A helical leucine flanked by two lysines marks the binding site on the target, a PIN domain-containing protein from Cyanophyceae. The binder is an antibody Fv. All structures and binding effects come from evaluating computer-generated interfaces, not from measurement.

Target sequence: MNSQLFIDTWGWLTLYDRRETSHQEAVDCYQNIISKQGFIYTTDYVLNETFTLLFKRLNVYQAKKAMELLLKSFENEHFKLIWMTPERFTATQNLRLKYLDKPLISFTDLSSMAVMKELKISLILTGDDHFNQVGMGFIKVP

Starting Fv: VH: QITLKESGPTLVKPTQTLTLTCTFSGFSTDYYLISLSWIRQPPGKALEWLASIYSLDFKSYNPSLKSRLTVTKDTSKNQVVLTMTNMDPVDTATYYCARADDDYFDYWGQGTLVTVSS VL: DIQMTQSPSSLSTSVGDRVTITCRASQDIDNKLAWYQQKPGKAPKLLIYDASNLQSGVASRFSGSGSGTDFTFTISSLQPEDVATYFCQQSDDFTTTFGQGTKLEIK

Binder residues are labelled HC (heavy chain) or LC (light chain) and numbered sequentially along each chain; unlabelled residues are the target's. Initially, that leucine, Leu69, meets HC Tyr54, HC Phe58 and LC Phe94, while Lys65 and Lys72 form salt bridges with HC Asp103 and LC Asp93, respectively.

## Variant 1: HC Y54L

The CDR-H2 mutation HC Y54L is predicted to weaken binding greatly. The original tyrosine rests against Leu69, whereas the leucine variant cannot be placed reliably on the target. A smaller aliphatic group may be a poor replacement for the ring.

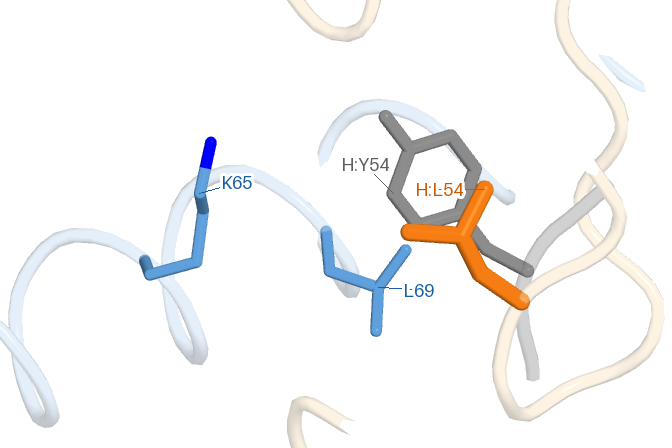
HC Y54L is shown near target Lys65 and Leu69, with the old side chain gray, the new one orange and target residues blue. In every panel, a dashed line is a polar contact in that particular model; the text goes by what most predictions agree on, which may be fewer bonds.

## Variant 2: LC F94Y

The LC F94Y substitution sharply reduces predicted affinity. This CDR-L3 ring still meets Lys65, Leu69 and Lys72, but exchanges packing against Glu68 for a hydrogen bond. HC Leu56 gains contacts, while HC Phe58 leaves Leu69. Burying the hydroxyl may cost more than its bond returns.

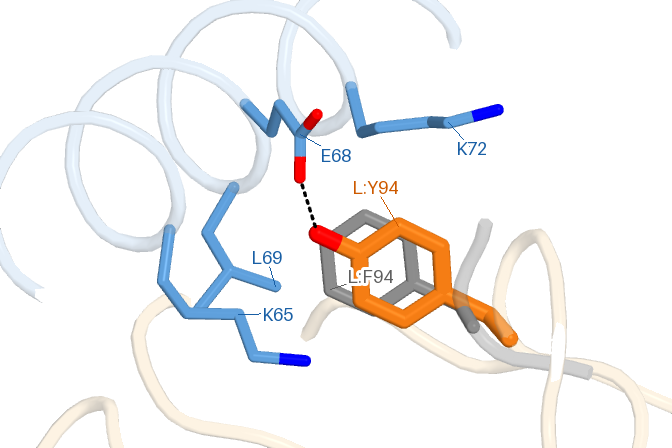
LC F94Y is shown with target Lys65, Glu68, Leu69 and Lys72.

## Variant 3: HC S55Y+F58Y

With HC S55Y+F58Y introduced, predicted affinity rises, and this variant becomes the current lead. In CDR-H2, HC Ser55 only grazes Leu69, whereas tyrosine lies against Leu15 and Leu69 and hydrogen-bonds to the Leu15 backbone. HC Tyr58 keeps the phenylalanine's contacts with Leu69 and Lys72. Better filling of the site could explain the gain, though neither mutation is tested alone.

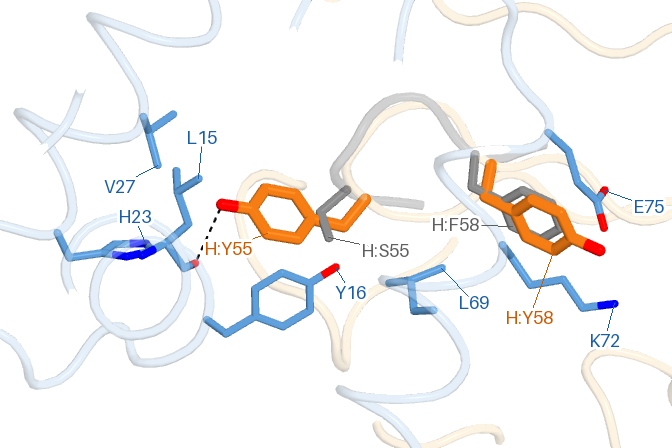
HC S55Y+F58Y is shown with target Leu15, Tyr16, Leu69 and Lys72.

## Variant 4: LC N53S

The CDR-L2 mutation LC N53S leaves predicted binding essentially unchanged. Neither side chain engages the target consistently, and the mutation is not kept.

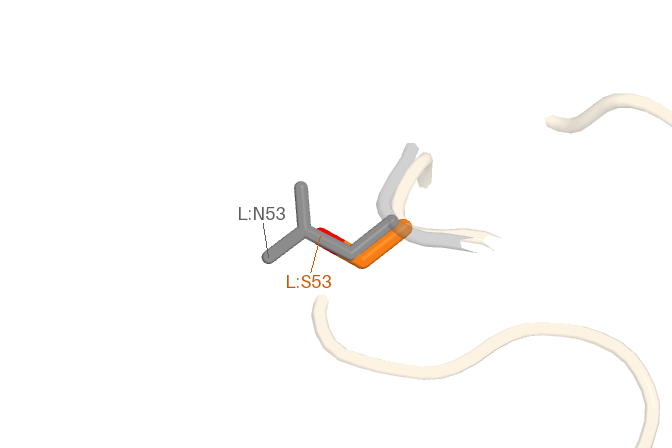
LC N53S is shown with no target residue close enough to draw.

## Variant 5: HC Y31E+Y55L + LC D93W+F94L

The substitutions HC Y31E+Y55L + LC D93W+F94L greatly reduce predicted affinity. They remove the rings facing Arg18, Leu15 and Leu69, along with the carboxylate paired with Lys72. No dependable binding arrangement emerges, and the individual effects cannot be separated.

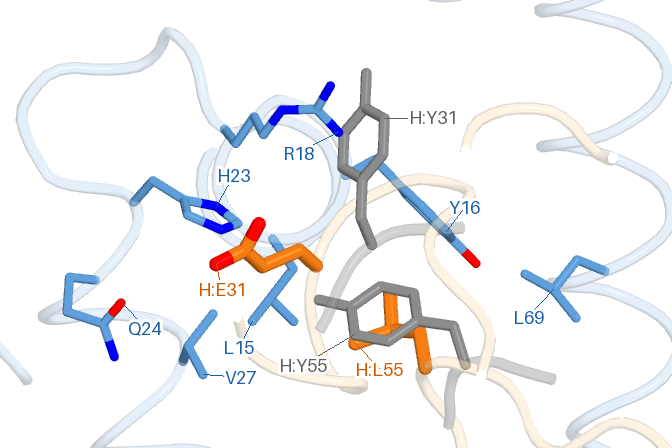
HC Y31E+Y55L is shown with target Leu15, Tyr16, Arg18 and Leu69.

## Variant 6: HC Y31E + LC F94Q

With HC Y31E + LC F94Q introduced, computed affinity falls steeply. In the current lead, HC Tyr31 covers Asp17 and Arg18, and LC Phe94 covers the Leu69 helix. Polar replacements plausibly weaken this packing, but the variant's placement is too uncertain to assign contacts.

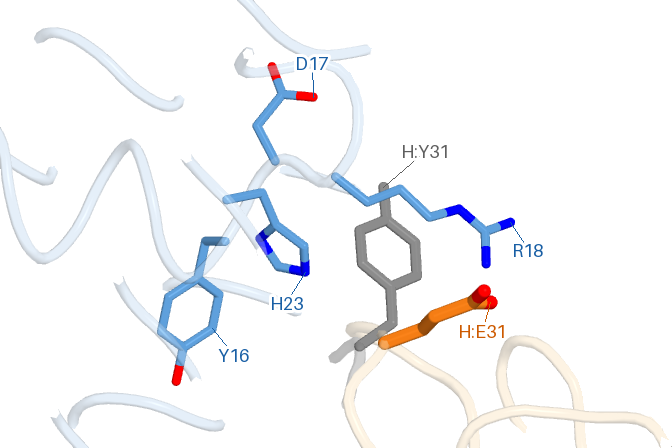
HC Y31E, overlaid on the earlier design's pose, is shown near target Asp17 and Arg18.

## Variant 7: HC D30L+D103T

The CDR-H1 and CDR-H3 pair HC D30L+D103T is predicted to weaken binding. HC Leu30 touches Val27 and Gln31 but lacks the earlier backbone hydrogen bond to His23. HC Thr103 gives up the Lys65 salt bridge, and the bridge from LC Asp93 to Lys72 also disappears. Added nonpolar contact apparently fails to offset these losses.

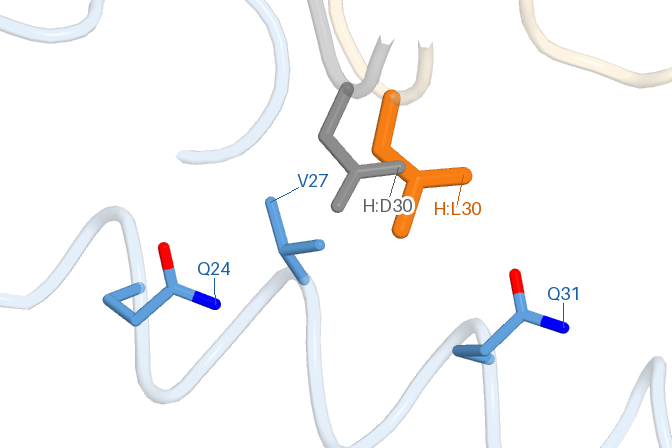
HC D30L is shown with target Gln24, Val27 and Gln31.

## Variant 8: HC Y31E+L56W

The HC Y31E+L56W substitutions strongly reduce modelled affinity. HC Glu31 replaces ring packing with a salt bridge to Arg18. HC Trp56 trades the leucine's partners, Tyr16 and Tyr30, for a largely hydrophobic patch including Trp12, Leu15, Leu70 and Phe79. These seemingly favorable contacts do not explain the decline.

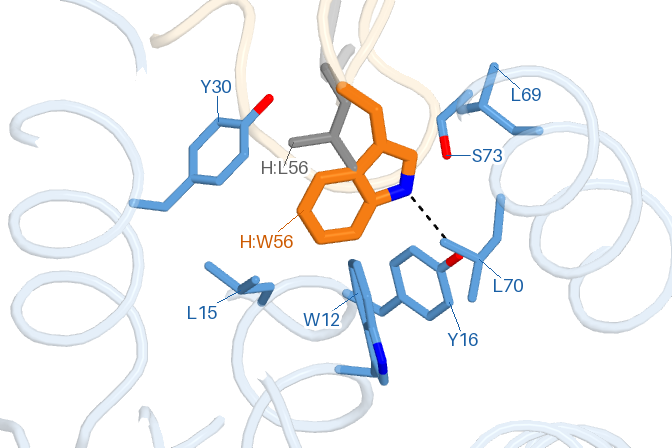
HC L56W is shown with target Trp12, Leu15, Tyr16, Tyr30 and Leu70.

## Variant 9: HC Y31P+Y55L+Y58Q+D103Y

With HC Y31P+Y55L+Y58Q+D103Y introduced, predicted affinity drops sharply. HC Pro31 still meets Arg18, and HC Gln58 and HC Tyr103 hydrogen-bond to the backbones of Leu69 and Tyr61, respectively. However, HC Leu55 cannot make the tyrosine's bond to Leu15, and the salt bridges to Lys65 and Lys72 vanish. The losses probably outweigh the new bonds.

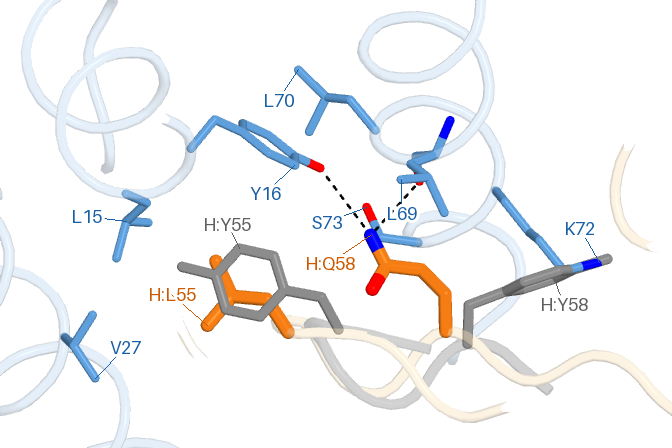
HC Y55L+Y58Q is shown with target Leu15, Leu69, Lys72 and Ser73.

## Variant 10: HC L56Y+D102Y

The double tyrosine mutation HC L56Y+D102Y is expected to weaken binding severely. HC Tyr56 leaves Tyr16 and Tyr30 and merely brushes Lys72. HC Tyr102, replacing an aspartate at the edge of Gln62, contacts and hydrogen-bonds to Tyr16. The binder shifts, suggesting that the original arrangement cannot accommodate the added bulk.

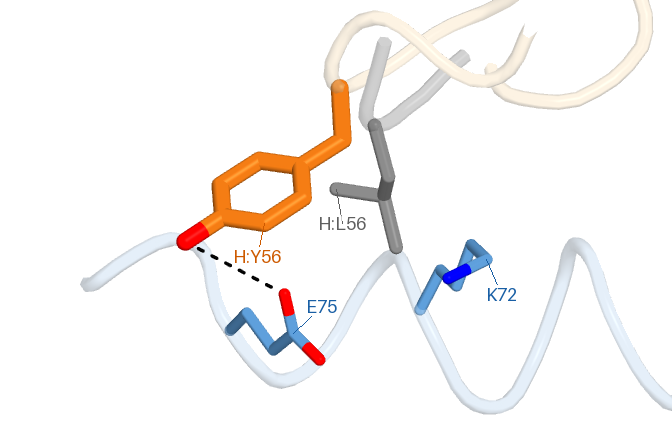
HC L56Y is shown near target Lys72 and Glu75, with the old binder overlaid on the new pose.

## Variant 11: HC L56P

The HC L56P substitution greatly reduces predicted affinity. Proline contacts Ser73 and Phe79 instead of Tyr16 and Tyr30, and LC Phe94 loses Lys65. Its short reach and constrained backbone may both suit this part of CDR-H2 poorly.

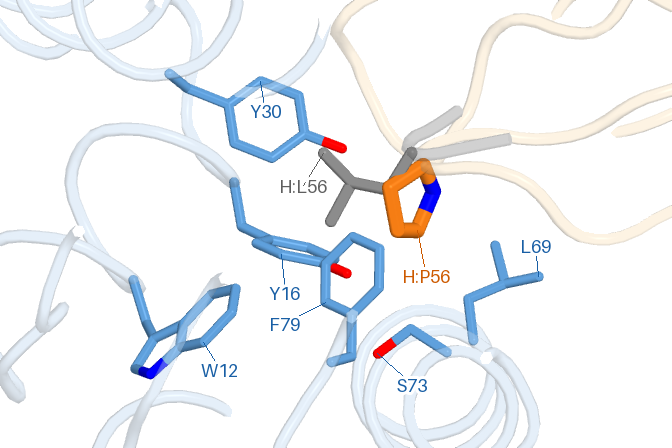
HC L56P is shown with target Tyr16, Tyr30, Ser73 and Phe79.

## Variant 12: HC Y31N+D57N+Y58V+D102G

With HC Y31N+D57N+Y58V+D102G introduced, computed affinity rises, and all four mutations join the current lead. HC Val58 retains Leu69 and Lys72 and adds Ser73. HC Asn31 keeps only a trace of the Arg18 contact, and HC Asn57 and HC Gly102 remain peripheral. Nearby, HC Leu33 gains Lys65 and HC Leu56 gains Leu15, although LC Asp93 loses its salt bridge. Less bulk and negative charge may let the loops settle better, but no single mutation can be credited.

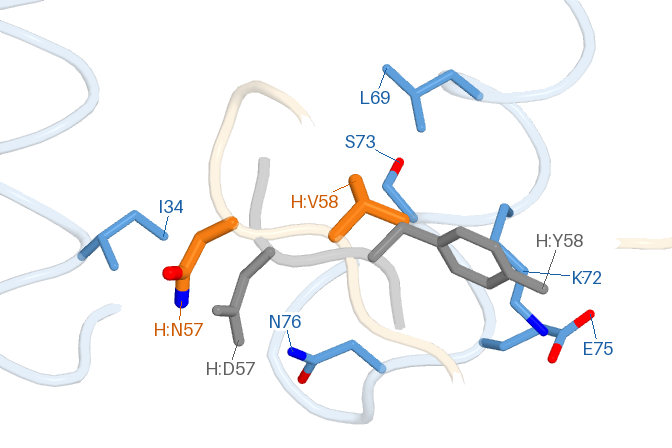
HC D57N+Y58V is shown with target Ile34, Leu69, Lys72 and Ser73.

## Variant 13: HC Y32I

The CDR-H1 mutation HC Y32I is predicted to strengthen binding and is carried forward. Isoleucine keeps the tyrosine's contacts with Tyr16, Lys65 and Ala66 but releases Gln62. HC Tyr54 now reaches Lys65, while HC Tyr55 loses Leu69 and HC Val58 loses Ser73. A compact, branched hydrophobe seems to fit better between the target helices.

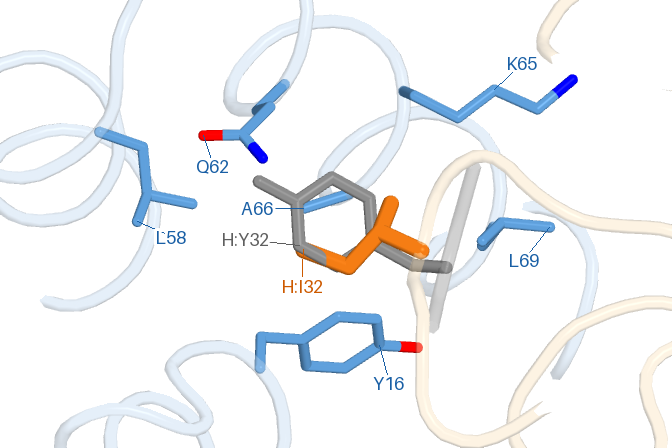
HC Y32I is shown with target Tyr16, Gln62, Lys65 and Ala66.

## Variant 14: HC L56W + LC F94N

The substitutions HC L56W + LC F94N sharply reduce expected affinity. In the current lead, HC Leu56 nestles among Leu15, Tyr16 and Tyr30, and LC Phe94 spans Glu68, Leu69 and Lys72. The variant yields no reliable complex, possibly through crowding at one position and lost packing at the other.

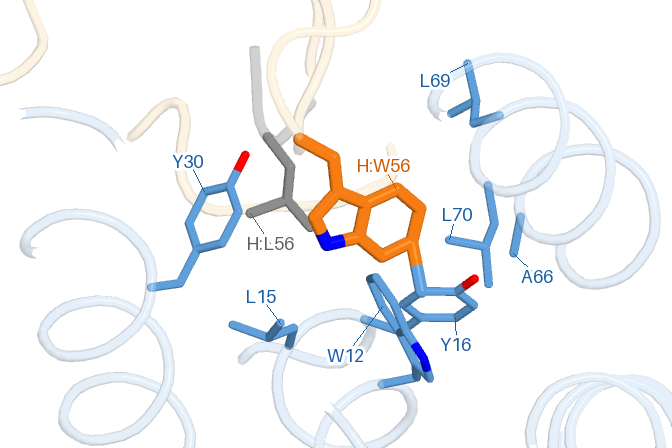
HC L56W is shown with target Trp12, Leu15, Tyr16 and Tyr30.

## Variant 15: HC Y55S+G102V

With HC Y55S+G102V introduced, predicted affinity falls far below that of the current lead. HC Ser55 forfeits the bond to the Leu15 backbone and the packing against Tyr16. HC Val102 meets Gln62 and Lys65, where glycine only skims Tyr61. The binder shifts and HC Asp30 loses its His23 hydrogen bond, perhaps reflecting a lost anchor, added CDR-H3 bulk, or both.

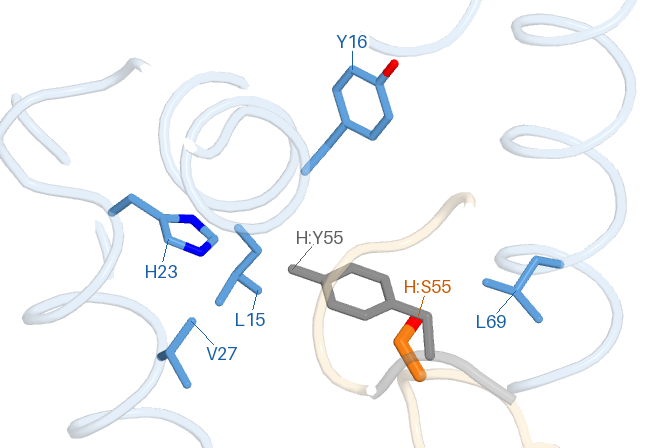
HC Y55S is shown with target Leu15, Tyr16, His23 and Leu69.

## Final design and target preferences

The best design overall is variant 13, which carries HC Y31N+Y32I+S55Y+D57N+F58V+D102G and is predicted to bind far better than the starting Fv, through a confidently modelled interface.

Final Fv: VH: QITLKESGPTLVKPTQTLTLTCTFSGFSTDNILISLSWIRQPPGKALEWLASIYYLNVKSYNPSLKSRLTVTKDTSKNQVVLTMTNMDPVDTATYYCARADGDYFDYWGQGTLVTVSS VL: DIQMTQSPSSLSTSVGDRVTITCRASQDIDNKLAWYQQKPGKAPKLLIYDASNLQSGVASRFSGSGSGTDFTFTISSLQPEDVATYFCQQSDDFTTTFGQGTKLEIK

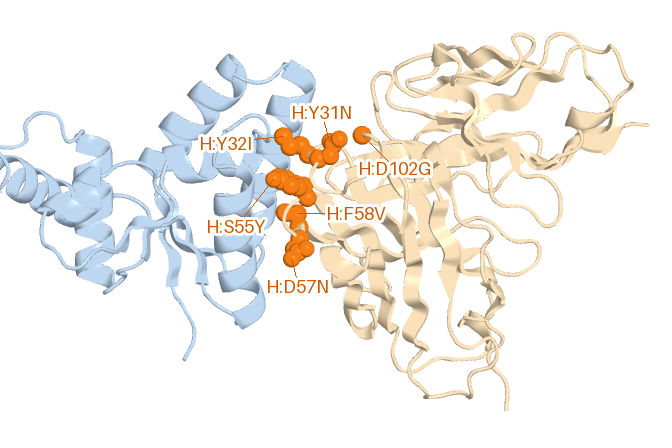
The final complex is shown with the target pale blue, the binder pale orange and side chains that differ from the start as orange spheres.

The predictions favor closely fitted hydrophobic side chains across the Leu69 helix and the neighboring Leu15, Tyr16 and Tyr30. Single mutations give the clearest evidence: isoleucine over tyrosine at HC 32, tyrosine over leucine at HC 54, leucine over proline at HC 56, and phenylalanine over tyrosine at LC 94.

Combined mutations suggest, less firmly, a tyrosine at HC 55 that reaches the Leu15 backbone, a compact valine at HC 58, glycine at HC 102, and retained aspartates at HC 30 and HC 103. HC Leu33 covers Tyr61, Gln62 and Lys65, while HC Asp30 and HC Asn57 hydrogen-bond to His23 and Gln31, respectively.

The predictions disfavor every variant that replaces LC Phe94, HC Tyr54 or HC Tyr55, places proline or a large aromatic at HC 56, or carries glutamate at HC 31, although many of these mutations occur only in combination. Shape fit appears to matter more than simply adding contacts.